# Designing a minibinder for a cyanobacterial DUF4168 protein

A glycine, with no side chain to shield it, offers its backbone to an incoming binder. It sits in a largely helical site on our target, a DUF4168 domain-containing protein from Cyanophyceae. All structures and binding effects described here are computed, and none is measured.

Target sequence: MDSTNKKMLKQLLWNGCLGVVICATGFGGFPAYSQPGEMIAQSSSEMAAKDISQQELEKFAKAIADLRAIDEQTQQRMIEAVQATGMSPEEFMEIGKQEDTQMNLSADKQMQFEEALEAVRDLNEEDRKKKRVAVQEAGLEISRFNEIGRIVENNRDLQKQVVEILSR

Starting minibinder, 87 residues: PSRFFKLFEDEDEDEEEDEDEVNEYFNLISDALKSGDKEKAQKLISEVKKTLSKRETRYISLRLKFFIALNGLSSFFEIISLYFLDI

Folding the sequences together gives this model.
Amino acid sequence: MDSTNKKMLKQLLWNGCLGVVICATGFGGFPAYSQPGEMIAQSSSEMAAKDISQQELEKFAKAIADLRAIDEQTQQRMIEAVQATGMSPEEFMEIGKQEDTQMNLSADKQMQFEEALEAVRDLNEEDRKKKRVAVQEAGLEISRFNEIGRIVENNRDLQKQVVEILSR
Amino acid sequence: PSRFFKLFEDEDEDEEEDEDEVNEYFNLISDALKSGDKEKAQKLISEVKKTLSKRETRYISLRLKFFIALNGLSSFFEIISLYFLDI
């Protein structure tokens, strides 16, 4: 009963925050300030592209290449770890996406799945650590890497430049 | 929740997941990868990062790793969002 009350209180506080956002509408109901339709020479995507130096884009591309290699190695290691328990990777995926209440597994299948899941968990944690190290070794802080990634995702010209750098 | 969500039980939140939405995104991304529609796959992966929780994103990332490996789909440079979905 006390935990149920805490959950309801948490939901009310979050809903109250949404209500505060709605109260800001008294602010948005006015065209408080308008200028003549003066032409702005820059688009938002071009402004974002100016924020990334060629050197940074090369560091970003280097990081992406290293992340690709790490992903491929981890994929192979996960497949092998599942196989080592005696379970096919296909069956592992099928069992894993089901809820615990959806299927009664034999004792042997349950043991194989739990061993595989633990191995996959360990490999996934190693993969994440390796990726963070690879970004830093490419010369980018994680936050800057993610910022560049967001800009590149929304800019086809930058995407092409990254691919070109990776092709050299 | 699916058994794969147990991989992320160290997450310190008890929020409800919308598994139907998560599965829809996975299916859309996997279909785009199989068809070779790299622009669509990249857009969808970017939407996952913006829209879904960190736990849901890690779940999709894990499923995509196995899907790519099992289907012999090589990762291409042009789908760069794939490489930092979970970083």
């Amino acid at each position: 009963m006390d935990s149920t009350n805490k959950k309801m209180l948490k939901q009310l506080l979050w809903n109250g925050c949404l209500g505060v956002v709605i109260c800001a509408t008294g602010f948005g109901g006015f065209p408080a300030y308008s200028q003549p339709g003066e032409m702005i020479a820059q688009s938002s995507s071009e402004m974002a592209a100016k924020d990334i130096s060629q050197q940074e884009l090369e560091k970003f591309a280097k990081a992406i290449a290293d992340l690709r290699a790490i992903d491929e190695q981890t994929q192979q290691r996960m497949i092998e770890a599942v196989q080592a328990t005696g379970m096919s990777p296909e069956e592992f995926m099928e069992i894993g996406k089901q809820e615990d209440t959806q299927m009664n597994l034999s004792a042997d299948k349950q043991m194989q799945f739990e061993e595989a899941l633990e191995a996959v968990r360990d490999l996934n944690e190693e993969d994440r650590k390796k990726k963070r190290v690879a970004v830093q070794e490419a010369g980018l802080e994680i936050s800057r890497f993610n910022e560049i990634g967001r800009i590149v995702e929304n800019n086809r010209d930058l995407q092409k430049q990254v691919v070109e750098i990776l092709s050299r | 929740p699916s058994r794969f969500f147990k991989l992320f039980e160290d997450e310190d939140e008890d929020e409800e997941e919308d598994e139907d939405e998560v599965n829809e995104y996975f299916n859309l991304i996997s279909d785009a990868l199989k068809s070779g529609d790299k622009e669509k796959a990249q857009k969808l992966i970017s939407e996952v990062k913006k829209t879904l929780s960190k736990r849901e994103t890690r779940y999709i990332s894990l499923r995509l790793k196995f899907f790519i490996a099992l289907n012999g789909l090589s990762s291409f440079f042009e789908i760069i969002s794939l490489y930092f979905l979970d970083i």

That glycine is the target's G96, which hydrogen-bonds to the backbone of binder R3 and F4. Each round changes binder residues in the reference, the best design so far, and the partners named for them belong to the target. A variant is carried forward only if it beats the reference.

## Around the rim and the hydrophobic patch

Round 1 makes L7T, E78Q, I80V and D86E. Binder L7 in helix 1 rests on target L117, V120 and R121, D86 pairs with R128, and the others lack steady partners. If built, would this variant beat the reference?

Result: Probably not; it is predicted to fall far short, with no reliable pose. Threonine may be too small and polar to replace L7, though any of the changes could contribute.

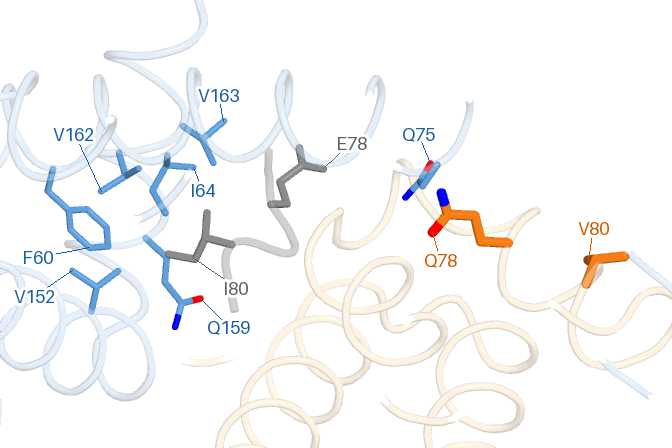
E78Q and I80V on the earlier pose near target I64 and Q75, with old side chains gray, new ones orange and target residues blue. Throughout, dashed lines are the polar contacts of just the one model drawn; the text goes by what most predictions agree on, which may be fewer bonds.

Round 2 makes S2V, R63F, F66K and I80H. S2 touches target K97 and I80 has no steady partner. In helix 4, R63 meets M93, and F66 lies against M78, I79, F92 and M93. Is this likely to strengthen binding?

Result: No, predicted binding is far weaker, and no dependable pose emerges. One suspect is F66K, which puts a charge against a hydrophobic patch.

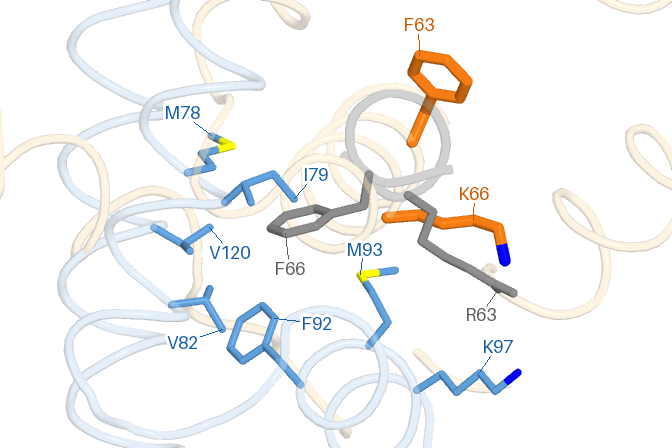
F66K and R63F on the earlier pose, beside target M78, F92 and M93.

Round 3 makes R3E, F66Y, L82K and D86P. R3 hydrogen-bonds to the target backbone at I95, G96 and Q98, F66 covers the patch, L82 grazes D71, and D86 pairs with R128. Does this sacrifice binding strength?

Result: Yes, a great deal, by prediction, and the pose is unresolved. Reversing R3's charge near target D100 could hurt, as could burying tyrosine's hydroxyl.

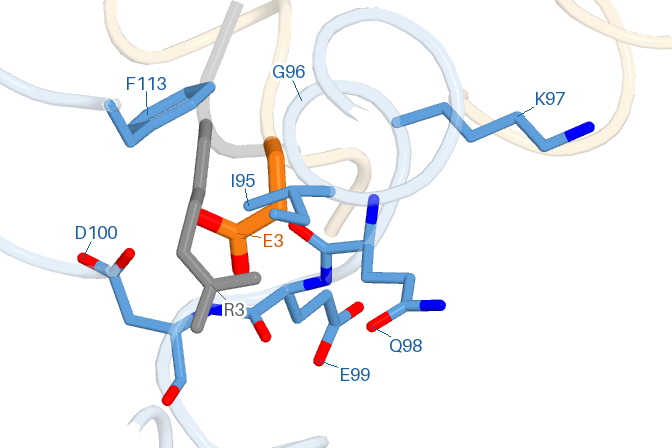
R3E on the earlier pose, near target I95, G96 and D100.

## Helix 3 and the N-terminal end

Round 4 makes Q42I in helix 3, where the glutamine has no steady partner. Would you expect it to destabilise the complex?

Result: No, the complex is predicted to be stabilised, and Q42I joins the reference. The pose shifts and I42 just brushes target G29, too little contact to explain the gain.

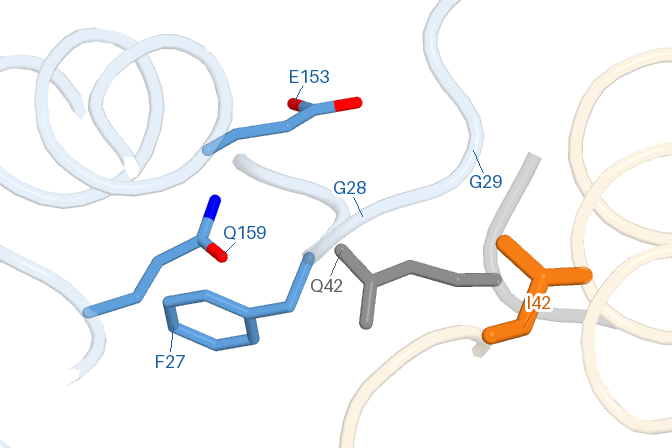
Q42I near target F27, G28 and G29.

Round 5 makes S2E, E13Y, K54Y and S81A. S2 touches target K97, S81 in helix 5 hydrogen-bonds to D71, and the others have no steady contacts. Is binding diminished?

Result: Yes, predicted binding is diminished. E2 still touches K97, while A81 settles against L67 and R68 without a hydrogen bond. Binder R3 and K6 also lose their salt bridges to target D100, so lost polar contacts may be the cost.

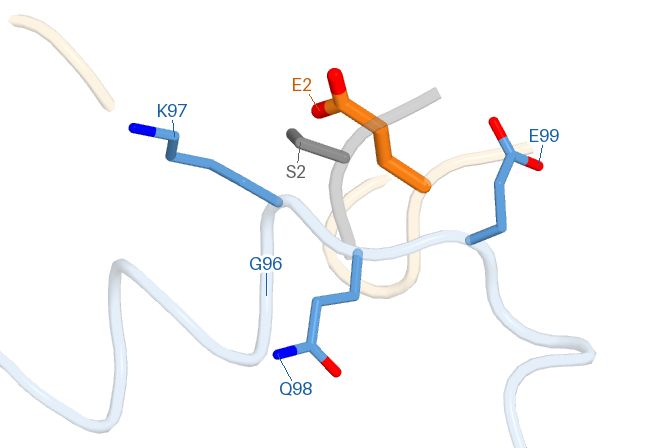
S2E beside target K97, Q98 and E99.

Round 6 makes L7M alone, replacing the leucine on target L117, V120 and R121. Would this variant outdo the reference?

Result: Probably not; they are predicted to be about even, so leucine stays. M7 keeps only L117 as the pose shifts. A flexible hydrophobic chain seems an adequate substitute.

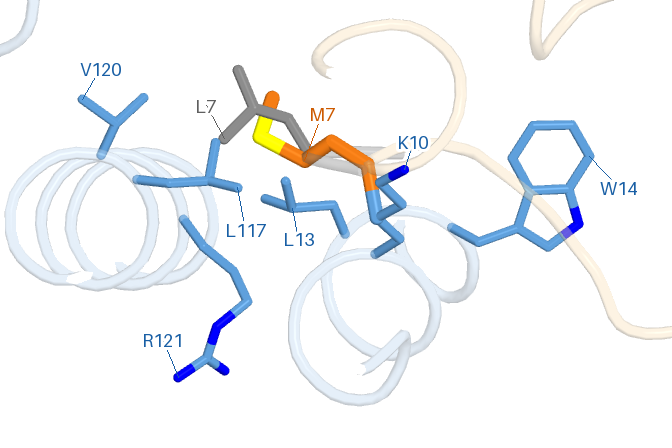
L7M near target L117, V120 and R121.

Round 7 makes S2P, F8A, D10W and L82Y. S2 touches target K97, F8 and L82 skim N124 and I64 respectively, and D10 has no steady partner. Is stronger binding likely?

Result: No, it is predicted to be far weaker, with no trustworthy pose. These modest contacts do not explain it; removing F8's ring might disturb the binder's own packing.

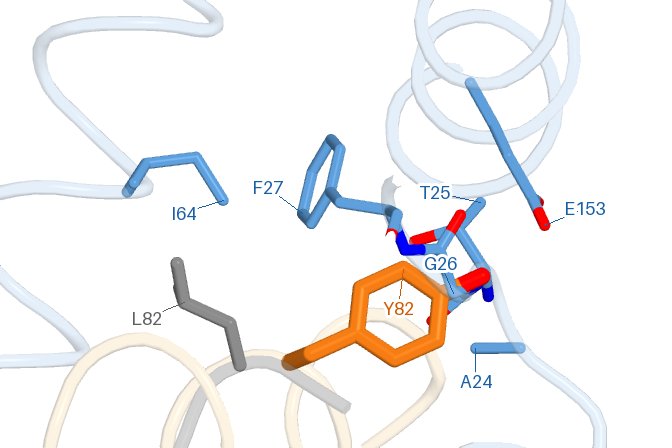
L82Y on the earlier pose, near target F27 and I64.

## Helices 4 and 5 along the target's D71 helix

Round 8 makes K65F in helix 4. The lysine forms a salt bridge with target D71 but lies near the like-charged K131. Does the swap cost binding strength?

Result: Yes, the predicted loss is large, and no pose is reliable. The bridge to D71 plausibly matters more than relief from K131.

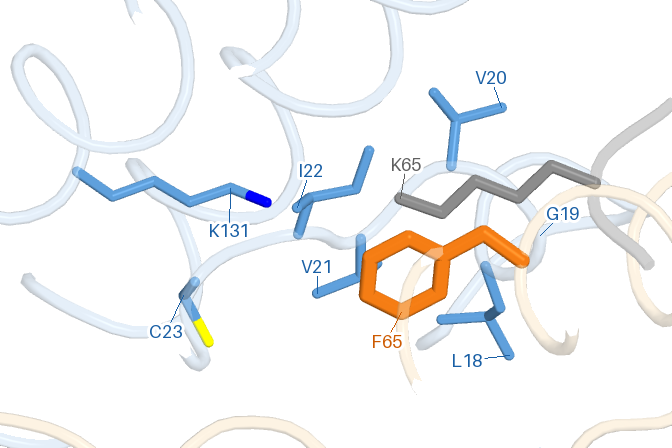
K65F with target V20, I22 and K131.

Round 9 makes S61K, I80V, F84M and L85I. Only L85, in the C-terminal loop, has steady partners, target L67 and F145. Would you expect a less stable complex?

Result: No, it is likely more stable, and all four changes enter the reference. K61 forms a salt bridge with target D71 despite nearby K131, I85 keeps L67, and V80 and M84 make no steady contact. In the shifted pose, binder K65 gains Q75 and moves clear of K131. The added bridge is a plausible cause, but is not tested alone.

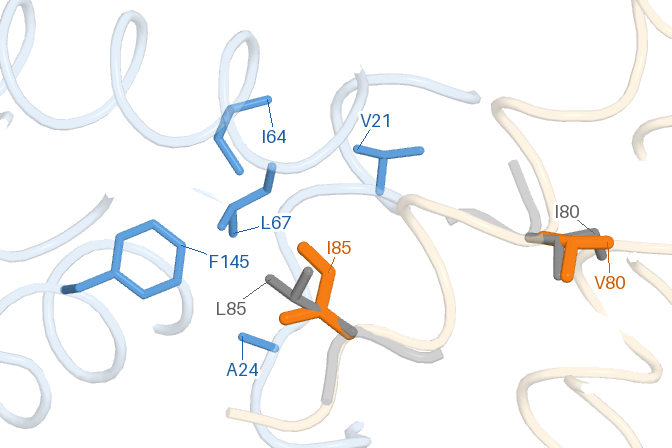
L85I and I80V with target I64, L67 and F145.

Round 10 makes S2H, E39Y, S75Q and L82W. S2 touches target K97, L82 now rests on R68, and the others lack steady partners. Is binding reduced?

Result: No, it is predicted to be about the same, and the reference stands. H2 hydrogen-bonds to K97's backbone, Y39 reaches L13, and W82 meets F60 and I64. Binder R3 loses its bridge to D100, so gains and losses may cancel.

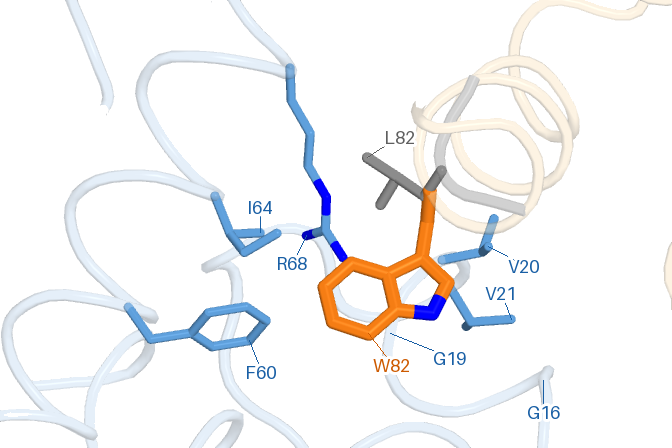
L82W near target F60, I64 and R68.

Round 11 makes R3Y, L7M, K65E and Y83I. R3 pairs with target D100, L7 touches L117 and R121, K65 pairs with D71, and Y83 has no steady partner. Would this variant bind better than the reference?

Result: Probably not; it is predicted to fall short. Y3 keeps the backbone bonds to G96 and Q98 but cannot form a salt bridge, and E65 faces D71 with like charge. L7M was neutral earlier, so the charge changes are likelier causes.

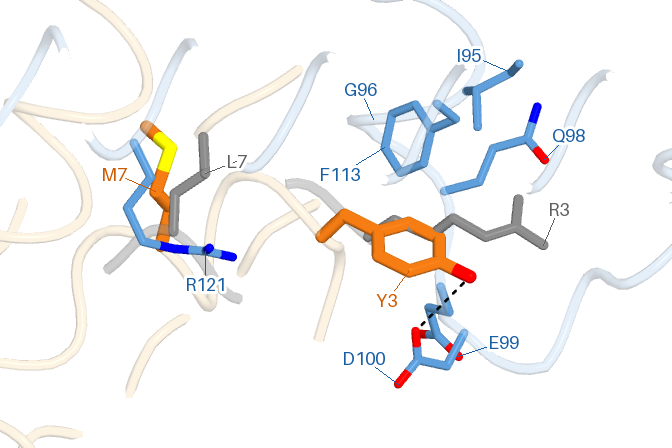
R3Y and L7M with target G96, D100, F113 and R121.

Round 12 makes P1S, S46G, K61M and I85A. P1 grazes target Q98 to D100, S46 has no steady partner, K61 pairs with D71, and I85 touches L67. Is this likely to tighten binding?

Result: No, it probably weakens it. S1 gains a backbone bond to D100, but M61 and A85 lose steady contact. Those losses may be responsible, and glycine could also loosen helix 3.

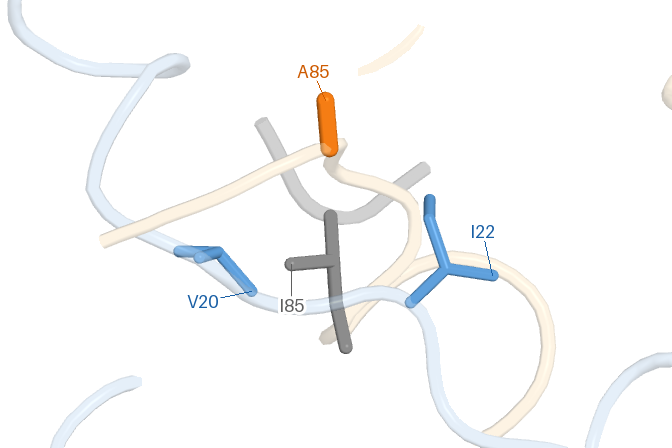
I85A near target V20 and I22, with the old binder laid onto the new pose.

Round 13 makes R58K, Y59K, K61G and R63A, all in helix 4. R58 lies near target R128, Y59 skims K97, K61 pairs with D71, and R63 rests on M93 and K97. Is binding strength sacrificed?

Result: Yes, heavily, in the prediction. Positions 58, 59 and 61 make no steady contact, A63 hardly reaches M93, and helix 1 loses contacts too. Removing long side chains and adding a glycine may unseat the helix.

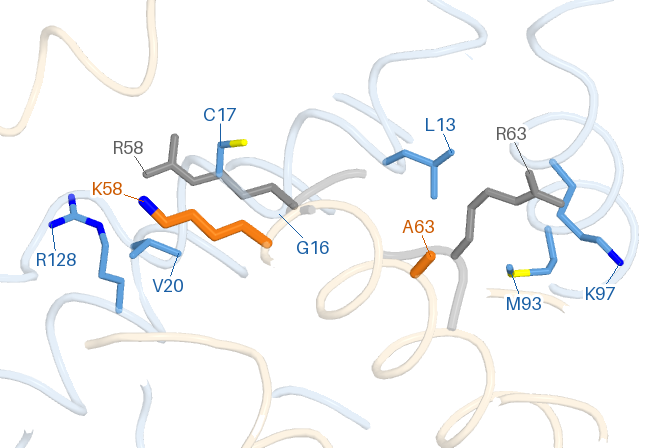
R63A and R58K near target M93, K97 and R128.

Round 14 makes K6R, K38L, R63E and F66L. K6 pairs with target D100, K38 lacks a steady partner, R63 touches M93 and K97, and F66 covers the hydrophobic patch. Would you expect these to destabilise the complex?

Result: Yes, the predicted destabilisation is large, leaving no credible pose. Leucine may underfill the patch, although F66 is never changed alone.

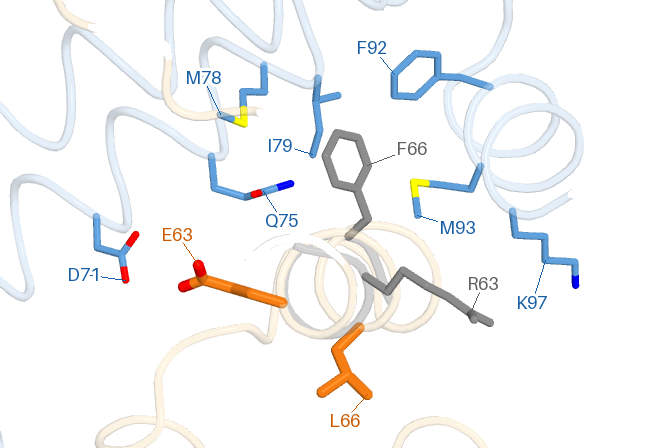
F66L and R63E on the earlier pose, near target M78, F92, M93 and K97.

## The C-terminal tip and the charged edges

Round 15 makes L70I, E78G, Y83W and I87V. L70 touches target P89 and E90, E78 now pairs with R68, Y83 has no steady partner, and I87 nestles among K131, V135, I142 and F145. Is binding diminished?

Result: Yes, predicted binding is greatly diminished. I70 keeps its partners and V87 most of its pocket, but G78 loses the bridge to R68, and binder K61 loses its bridge to D71. Glycine may also destabilise helix 5.

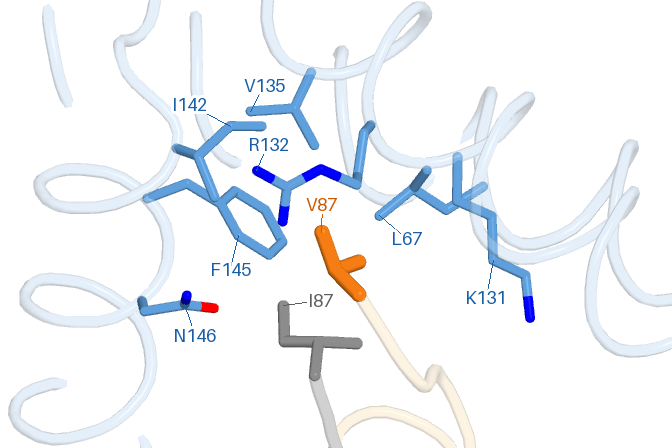
I87V among target L67, V135, I142 and F145.

Round 16 makes K65F in the current reference, where K65 touches target Q75 and shares D71 with K61. If built, would it beat the reference?

Result: Probably not; predicted binding is weaker, though less drastically than in round 8. F65 lies against D71 and Q75 but cannot pair with the charge. K61 may cushion the loss.

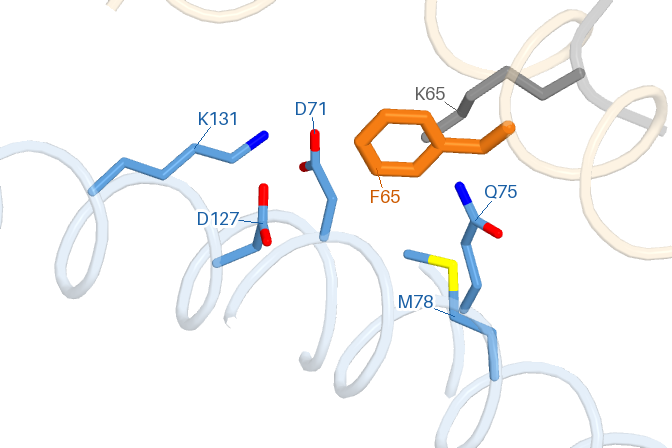
K65F beside target D71, Q75 and K131.

Round 17 makes S2T, R3A, S81A and L82E. S2 touches target K97, R3 grips the stretch from I95 to D100, S81 hydrogen-bonds to D71, and L82 rests on R68. Is binding likely to strengthen?

Result: No, it is predicted to be far weaker. A3 touches only F113 and A81 loses its hydrogen bond. E82's new salt bridge with R68 apparently cannot compensate.

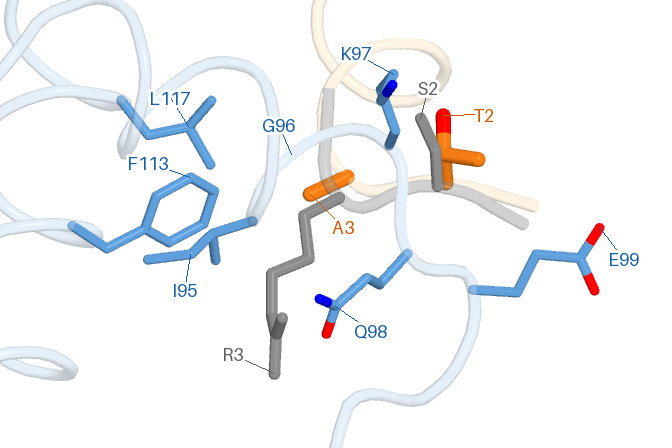
R3A and S2T near target G96, K97 and F113.

Round 18 makes F77L in helix 5, where the ring lies across target D71, E72 and Q75. Does this give up binding strength?

Result: Yes, predicted strength drops. L77 keeps E72 and Q75 but loses D71, and binder K61's bridge to D71 disappears. The broad ring may help hold these helices in register.

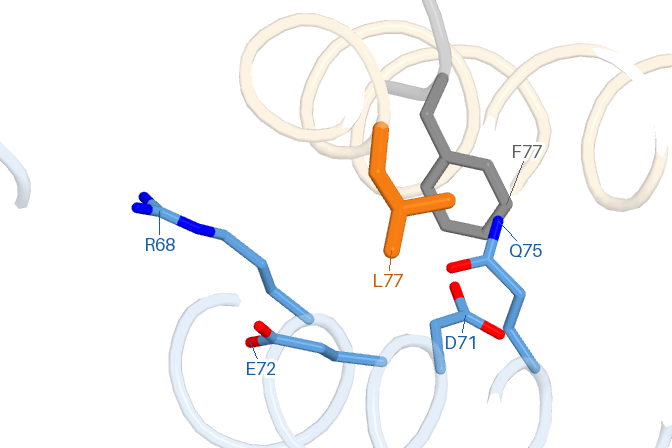
F77L beside target D71, E72 and Q75.

## What the target asks of a binder

The best design comes from round 9 and carries Q42I, S61K, I80V, F84M and L85I. It is predicted to bind better than the start, with a confidently modelled interface.

Final sequence: PSRFFKLFEDEDEDEEEDEDEVNEYFNLISDALKSGDKEKAIKLISEVKKTLSKRETRYIKLRLKFFIALNGLSSFFEIVSLYMIDI

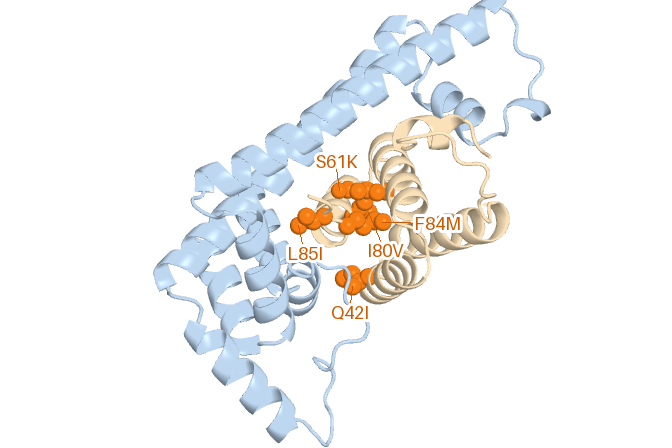
The final complex, with the target pale blue, the binder pale orange and side chains differing from the start as orange spheres.

The predictions favor positive charge facing the target's aspartates: binder R3 and K6 at D100, and K61 and K65 at D71, supported by S81's hydroxyl. Binder E78 supplies the opposite charge for target R68, while the backbone of R3 and F4 meets G96.

They also favor hydrophobic cover: binder F4 and F66 around target F92 and M93, leucine or methionine at 7 against L117, and I87 beside V135, I142 and F145. Phenylalanine at 77 and isoleucine at 42 each win a single-change comparison, the latter for unclear reasons.

The predictions argue against removing the charge at 65 or shrinking F77. Less certainly, because these changes come in groups, they argue against replacing R3, S81 or F66, or putting glycine into the helices.